Engineer: The surface this nanobody covers is a helical face, part hydrophobic and part charged, on a CdiI immunity protein domain-containing protein from Chloroflexota.

Target sequence: MDATLTKIQNLERIYIGGFGDDFMDRALDKLMAQQRSEDEISLRVLQADLAELEQRYGIRSDEFAQRYRQGGVGDAADFVEWNALYRMYTKVQNRLSLLQG

Starting nanobody: QVQLVESGGGLVQAGGSLRLSCGASGTDSPFIRNGWYRQASGKQRELVASIDTKILTLYADSVKGRFTISRDNAKNTVYLQMNSLKPEDTAVYYCKAKSKEDGEKDSYWGQGTQVTVSS

This is the structural model for those sequences.
Amino acid sequence: MDATLTKIQNLERIYIGGFGDDFMDRALDKLMAQQRSEDEISLRVLQADLAELEQRYGIRSDEFAQRYRQGGVGDAADFVEWNALYRMYTKVQNRLSLLQG
Amino acid sequence: QVQLVESGGGLVQAGGSLRLSCGASGTDSPFIRNGWYRQASGKQRELVASIDTKILTLYADSVKGRFTISRDNAKNTVYLQMNSLKPEDTAVYYCKAKSKEDGEKDSYWGQGTQVTVSS
């Protein structure tokens, strides 16, 4: 088991047991805000990169990704990168949604 | 200016391990994303692994569980640990880095390192 995951699980037990405090609350708030800020920057850069490809080829990235999975677009180097960017975009977006609770 | 240099490639028997390194020079800033790609002879280049500024990683299905991407921000270096290598992993491996600047051609590629896995 990951040692960091164990620490997180223990912290959860501390809060469930009623032992949380204001210092721990503030530290967690600051950590979450920092993580959200970093993901917002990453998402903005990914969105810009995707928008350039969408403009270049005249197709939205979600539609491109669907065609790419089905083998419908060929093998240009731009398309490999486009798919990689879109997969990362969806993962960062999902992580950001987990940070906005 | 920015240069990426791969190292750690070579010849290895199936089942073996290699660790690829990608060192960056010409910048003091960490990259917002790093990736490893590979191109086998006669095939198109494919993504192998990608990592953001955090621990968020993405792997090709063919390498999940065998390869691990990691980064050392202090050394401005990205690694690909390749375990349980198969002949199908034979390819030229390229590292790629994306800077924090948006919209411009701020992606950088290394020259590539050959990995050959023999039966």

Numbering runs sequentially along each chain, without an antibody scheme. What do the comparisons rest on?

Analyst: Structures and outcomes alike are computed, so every statement about binding is a prediction rather than a measurement.

Engineer: What happens with T57H, Y59F and K100S?

Analyst: The design ranks about level with the start, which stays in place. In CDR2, position 59 loses its backbone hydrogen bond to target Arg87, while 57 still only grazes target Lys91. Ser100 in CDR3 adds just faint contact.

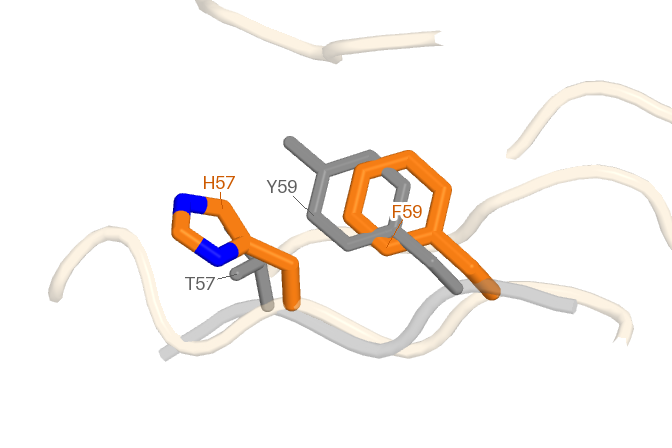
Y59F and T57H, with old side chains gray and new ones orange; target residues, blue in other close-ups, are too distant to appear. In every panel, a dashed line is a polar contact in that particular model; the text follows the consensus of the predictions, so the two can differ.

Engineer: And K54S?

Analyst: The ranking hardly moves, so Lys54 stays. Serine gives up hydrogen bonds to target Gln35 and a salt bridge to target Asp39, but its backbone bonds to target Arg95. Removing lysine's positive charge from beside that arginine may offset the losses.

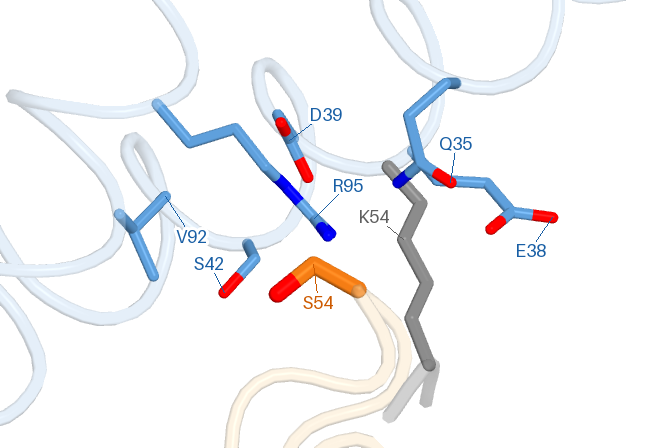
K54S amid target Gln35, Glu38, Asp39 and Arg95.

Engineer: What about D102E in CDR3?

Analyst: Predicted binding is essentially unchanged, and the replacement is dropped. Aspartate has no steady partner, and the longer glutamate merely brushes target Arg44 and Val45.

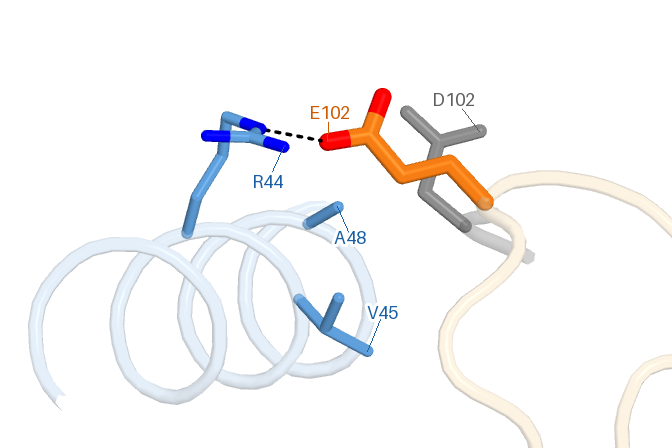
D102E with target Arg44, Val45 and Ala48.

Engineer: How does K98R fare in the same loop?

Analyst: It ranks higher and becomes the best design so far. Arginine keeps lysine's salt bridge to target Asp49 and also rests against target Val45. Its broad, flat guanidinium group probably lets it pair with the acid while covering hydrophobic surface.

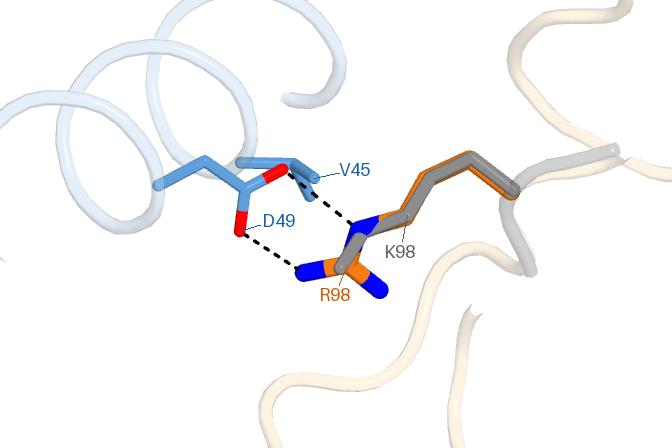
K98R with target Val45 and Asp49.

Engineer: Suppose D52F, L56M and L58F are added in CDR2.

Analyst: That design is predicted to bind more tightly, and all three carry forward. Binder Asp52 has a salt bridge to target Arg95 but sits near the like-charged Asp39. Phenylalanine instead lies against target Ser42, Leu46, Met88 and Val92, a largely nonpolar patch that plausibly suits it better.

The pose shifts as well. Met56 contacts target Arg87, Met88 and Lys91, and position 58 moves from target Arg87 and Lys91 to Val80 and Ala84. No single replacement can take the credit.

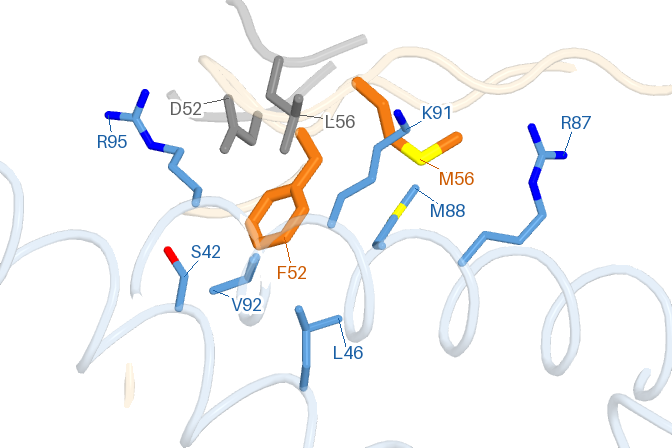
L56M and D52F with target Ser42, Leu46, Met88, Lys91 and Val92.

Engineer: Then F52L with F58E?

Analyst: The pair ranks higher and gives the best design so far. Glu58 forms salt bridges with target Arg87 and Lys91, which phenylalanine cannot do, while lying against target Ala84 and Met88. The smaller Leu52 retains target Ser42 and Met88. Charge pairing is a likely contributor, though the two changes are not separated.

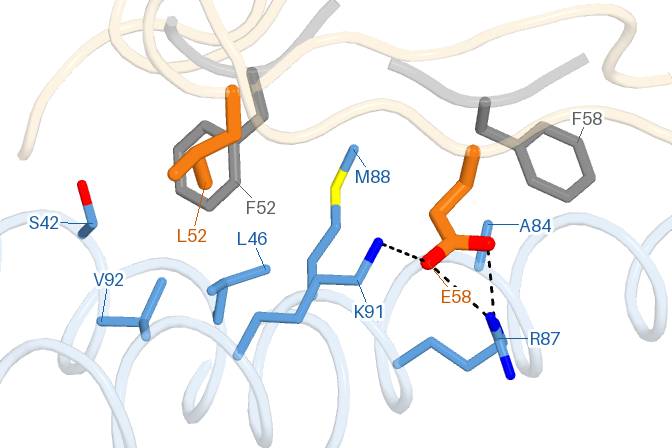
F58E and F52L with target Ser42, Ala84, Arg87, Met88 and Lys91.

Engineer: What do I32T, S50H and E58D do?

Analyst: They rank far lower and are discarded. In CDR1, Ile32 sits against target Ser42 and Val45, whereas threonine scarcely reaches the valine. Asp58 keeps the salt bridges but loses target Ala84 and Met88. The bulkier His50 meets target Leu85 and Met88, and the pose shifts. Lost hydrophobic contact or crowding could each be responsible.

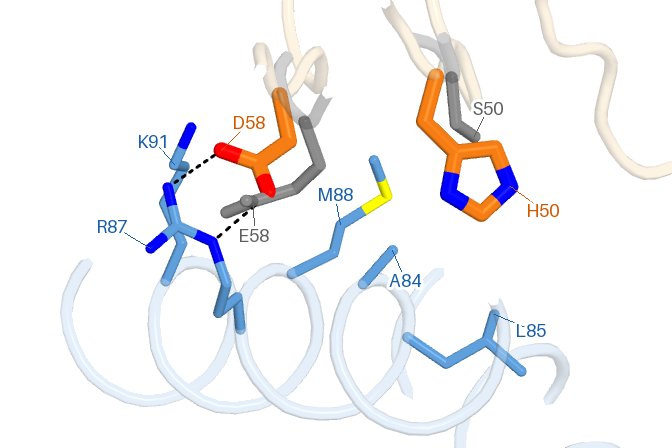
E58D and S50H with target Ala84, Leu85, Arg87, Met88 and Lys91.

Engineer: And M56I alone?

Analyst: It ranks about the same, so Met56 stays. Both side chains contact target Lys91 and Val92, with isoleucine trading target Arg95 for Met88. Either hydrophobic shape seems acceptable.

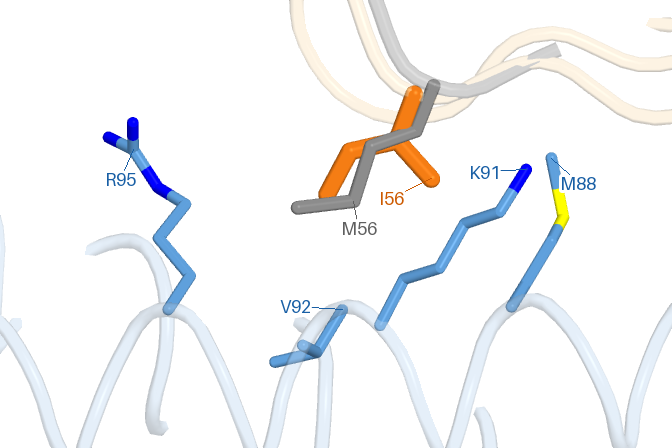
M56I with target Met88, Lys91, Val92 and Arg95.

Engineer: What comes of K100D?

Analyst: The design is predicted to bind much more weakly, and Lys100 stays. The contacts don't explain it, since aspartate touches target Val45 more fully than lysine does. Serine is tolerated here in the earlier combination, so the trouble may be adding negative charge near an acid-rich target helix.

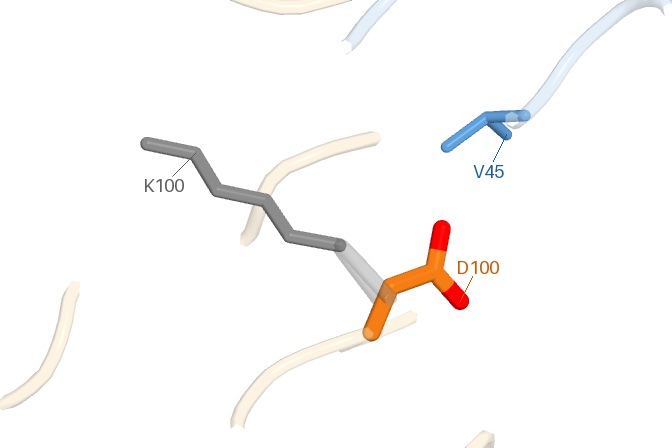
K100D beside target Val45.

Engineer: How about R33Q in CDR1?

Analyst: It ranks far lower and is dropped. Arg33 forms a salt bridge with target Asp49 and leans on target Leu85 and Met88. The shorter, neutral glutamine only skims them, and binder Lys96 also loses its salt bridge to target Glu81. Both charge and reach appear to matter.

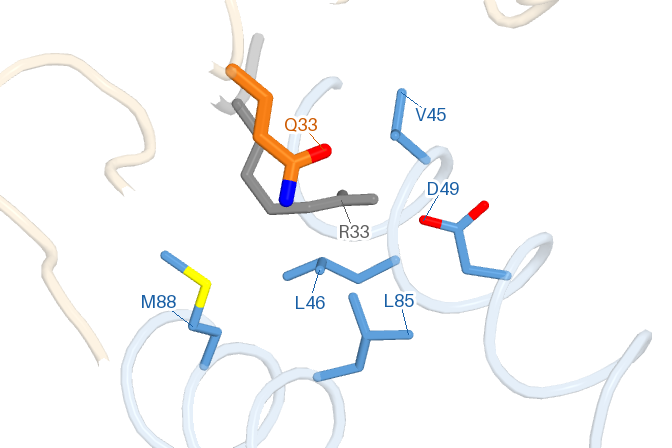
R33Q with target Asp49, Leu85 and Met88.

Engineer: Take L52T, K96Y, S99V and E101L together.

Analyst: This design ranks far below the best design so far and is set aside. It has no reliable modelled placement, so its contacts are unknown. Tyrosine removes the charge that pairs with target Glu81, and threonine offers less hydrophobic surface to target Met88, but either explanation is an inference.

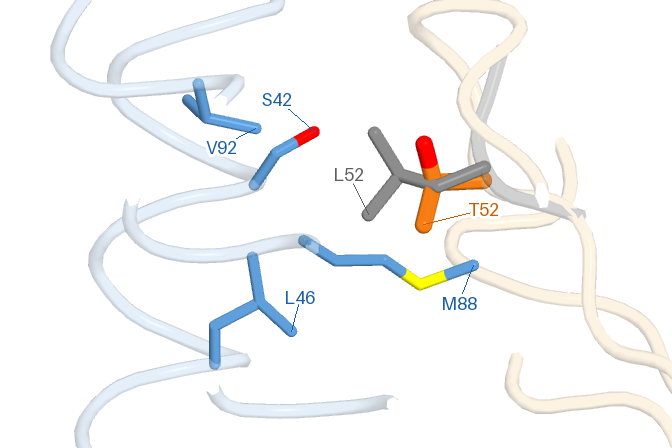
L52T laid onto the earlier design's pose, with target Ser42, Leu46, Met88 and Val92.

Engineer: What does S99N do?

Analyst: It leaves the ranking about where it is, and Ser99 stays. Either side chain makes only glancing contact with target Val45.

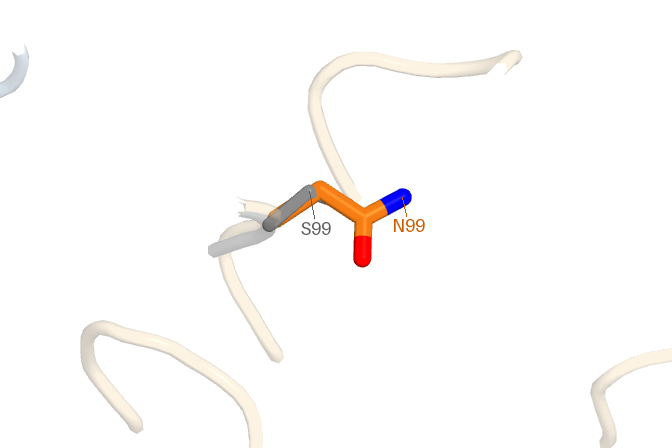
S99N, with no target residue near enough to draw.

Engineer: And M56Y, E58M and S99E?

Analyst: Weaker binding is predicted, so none is kept. Tyr56 adds hydrogen bonds to target Asp39 and Arg95, but Met58 lies along target Arg87 and Lys91 without glutamate's salt bridges. Glu99 finds no steady partner, and binder Tyr37 and Leu47 lose packing against target Glu81. The missing charge pairs may outweigh the new bonds, though nothing isolates them.

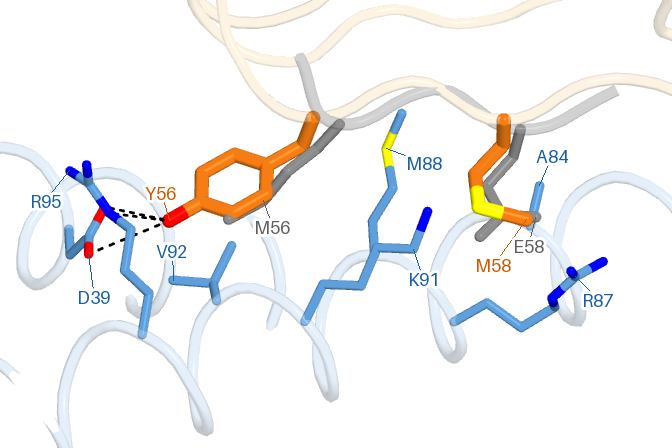
M56Y and E58M with target Asp39, Arg87, Lys91 and Arg95.

Engineer: What about R33P?

Analyst: It ranks far lower, and Arg33 stays. The model cannot place this design with confidence. Proline has no charge to offer target Asp49 and may also distort the loop. Given the glutamine result, losing arginine could be reason enough.

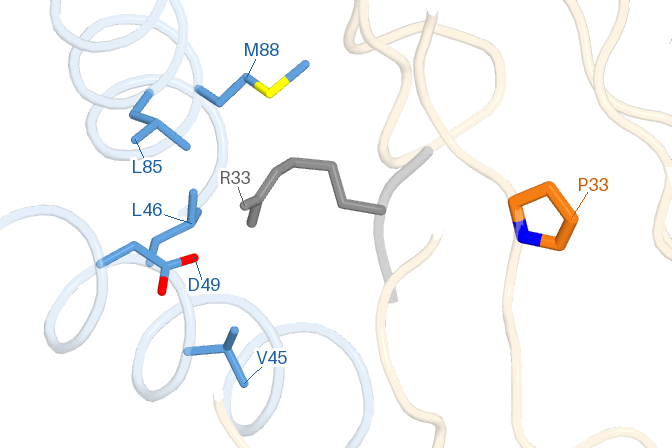
R33P laid onto the earlier design's pose, with target Asp49, Leu85 and Met88.

Engineer: How do I32Y, S50D and I55L compare?

Analyst: They roughly tie with the best design so far and are not adopted. Tyr32 keeps target Val45 and hydrogen-bonds to target Asp49. Asp50 contacts target Met88 but brings its charge close to target Glu81, while position 55 stays peripheral. Elsewhere, salt bridges appear and some packing disappears, so gains and losses may cancel.

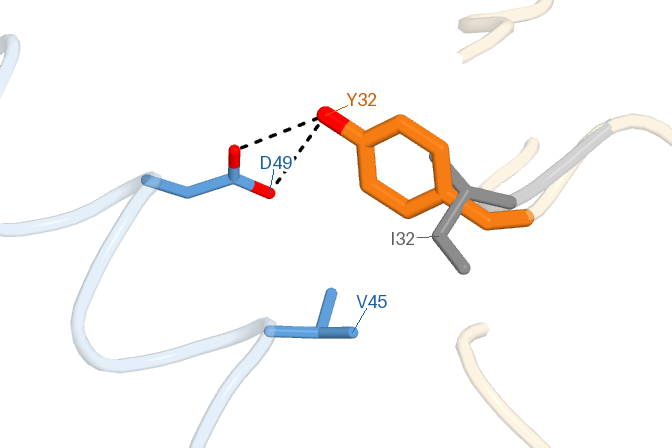
I32Y with target Val45 and Asp49, the old binder laid onto the new pose.

Engineer: And L52I?

Analyst: Isoleucine ranks lower, so leucine stays. It keeps target Ser42 and Met88 and adds Leu46 and Val92, so the contacts alone don't explain the drop. Branching next to the backbone may fit this site less comfortably.

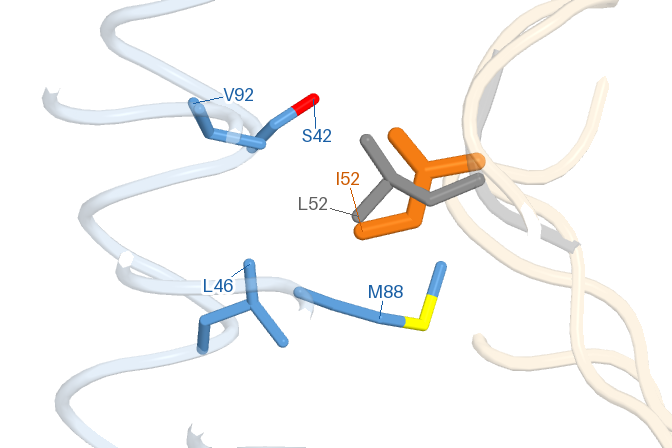
L52I with target Ser42, Leu46, Met88 and Val92.

Engineer: What follows from T53S, K54G, I55G and M56I?

Analyst: The design is predicted to bind more tightly and becomes the best design so far. Beforehand, binder residues 53 to 55 hardly engage the target. Now Ser53 hydrogen-bonds to target Glu38, the Gly54 backbone bonds to target Arg95, and Ile56 adds target Met88 to methionine's contacts.

Glycines may let CDR2 turn closer to the surface. Since M56I alone is neutral, the gain probably involves the other replacements or the combination.

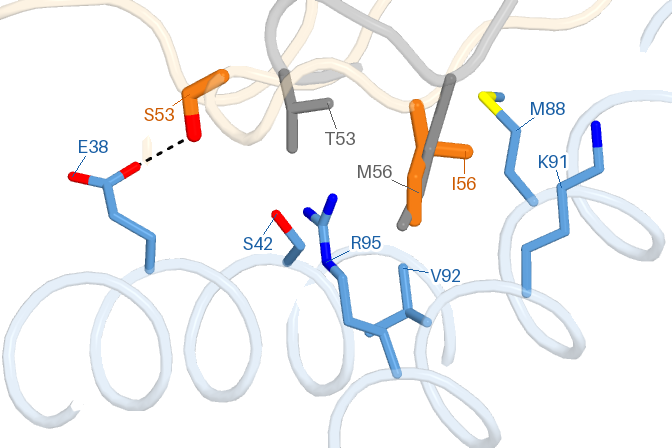
M56I and T53S with target Glu38, Met88, Lys91, Val92 and Arg95.

Engineer: And I32V, T57A and K105L?

Analyst: There is no clear change in rank, and they are not kept. Val32 holds target Ser42 and Val45 but loses Ile41. Position 57 loses a backbone hydrogen bond to target Lys91, and 105 has no steady contact either way. Binder Leu47 gains target Val80, perhaps compensating.

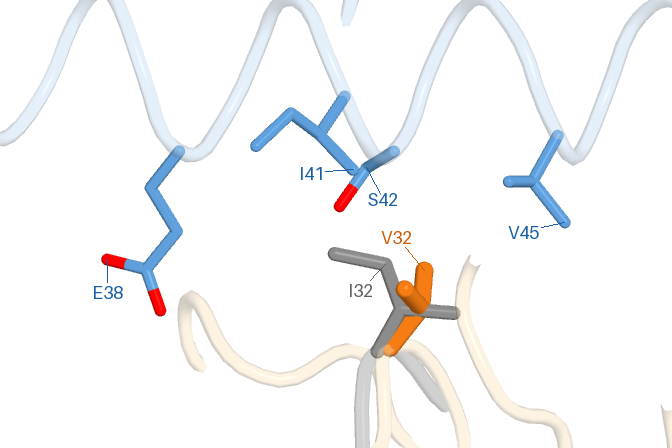
I32V with target Glu38, Ile41, Ser42 and Val45.

Engineer: What about R33T with R98L?

Analyst: Predicted binding is much weaker, so both arginines stay. Each forms a salt bridge to target Asp49, and neither replacement can. Thr33 makes only faint contacts, Leu98 settles against target Leu46, and the pose shifts, with binder Lys96 losing target Glu81. This fits a need for positive charge here, although the share due to position 98 is unresolved.

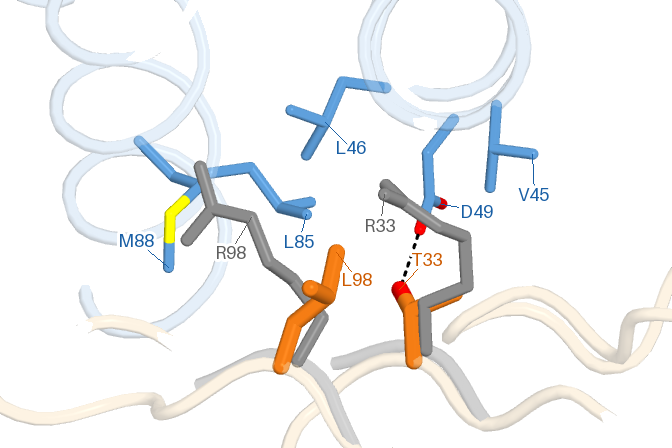
R33T and R98L with target Val45, Leu46, Asp49 and Leu85, the old binder laid onto the new pose.

Engineer: Which design comes out best overall?

Analyst: The one carrying D52L, T53S, K54G, I55G, L56I, L58E and K98R. It ranks far higher than the start, and its interface is modelled with confidence.

Final sequence: QVQLVESGGGLVQAGGSLRLSCGASGTDSPFIRNGWYRQASGKQRELVASILSGGITEYADSVKGRFTISRDNAKNTVYLQMNSLKPEDTAVYYCKARSKEDGEKDSYWGQGTQVTVSS

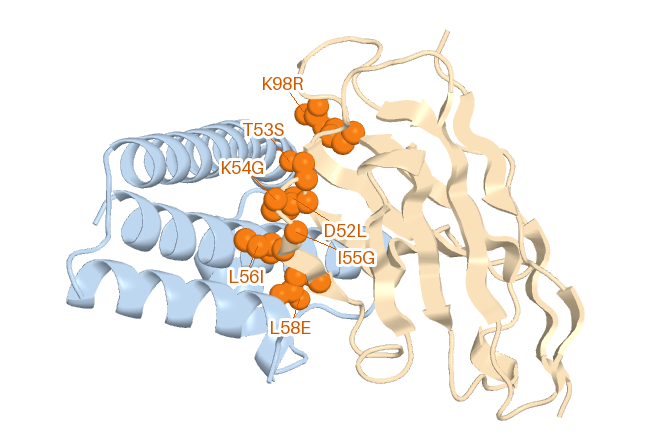
The final complex, with the target pale blue, the binder pale orange and side chains that differ from the start as orange spheres.

Engineer: So what does this target want from a binder?

Analyst: The predictions favor a hydrophobic center flanked by matched charges. Binder Arg33 and Arg98 pair with target Asp49, and these two have the clearest support from single replacements. Binder Lys96 and Tyr37 meet target Glu81, while binder Glu58 pairs with target Arg87 and Lys91.

For the nonpolar surface, they favor binder Leu52 against target Leu46 and Met88, isoleucine or methionine at 56 by target Val92, and a hydrophobic side chain at 32 over target Val45. Small residues at 53 to 55 are favored as a group, with hydrogen bonds to target Glu38 and Arg95.

They argue against replacing binder Arg33, putting aspartate at 100 or isoleucine at 52, and, less directly, removing the charges at 58 and 96. Conservative changes at the peripheral positions 99 and 102 offer little.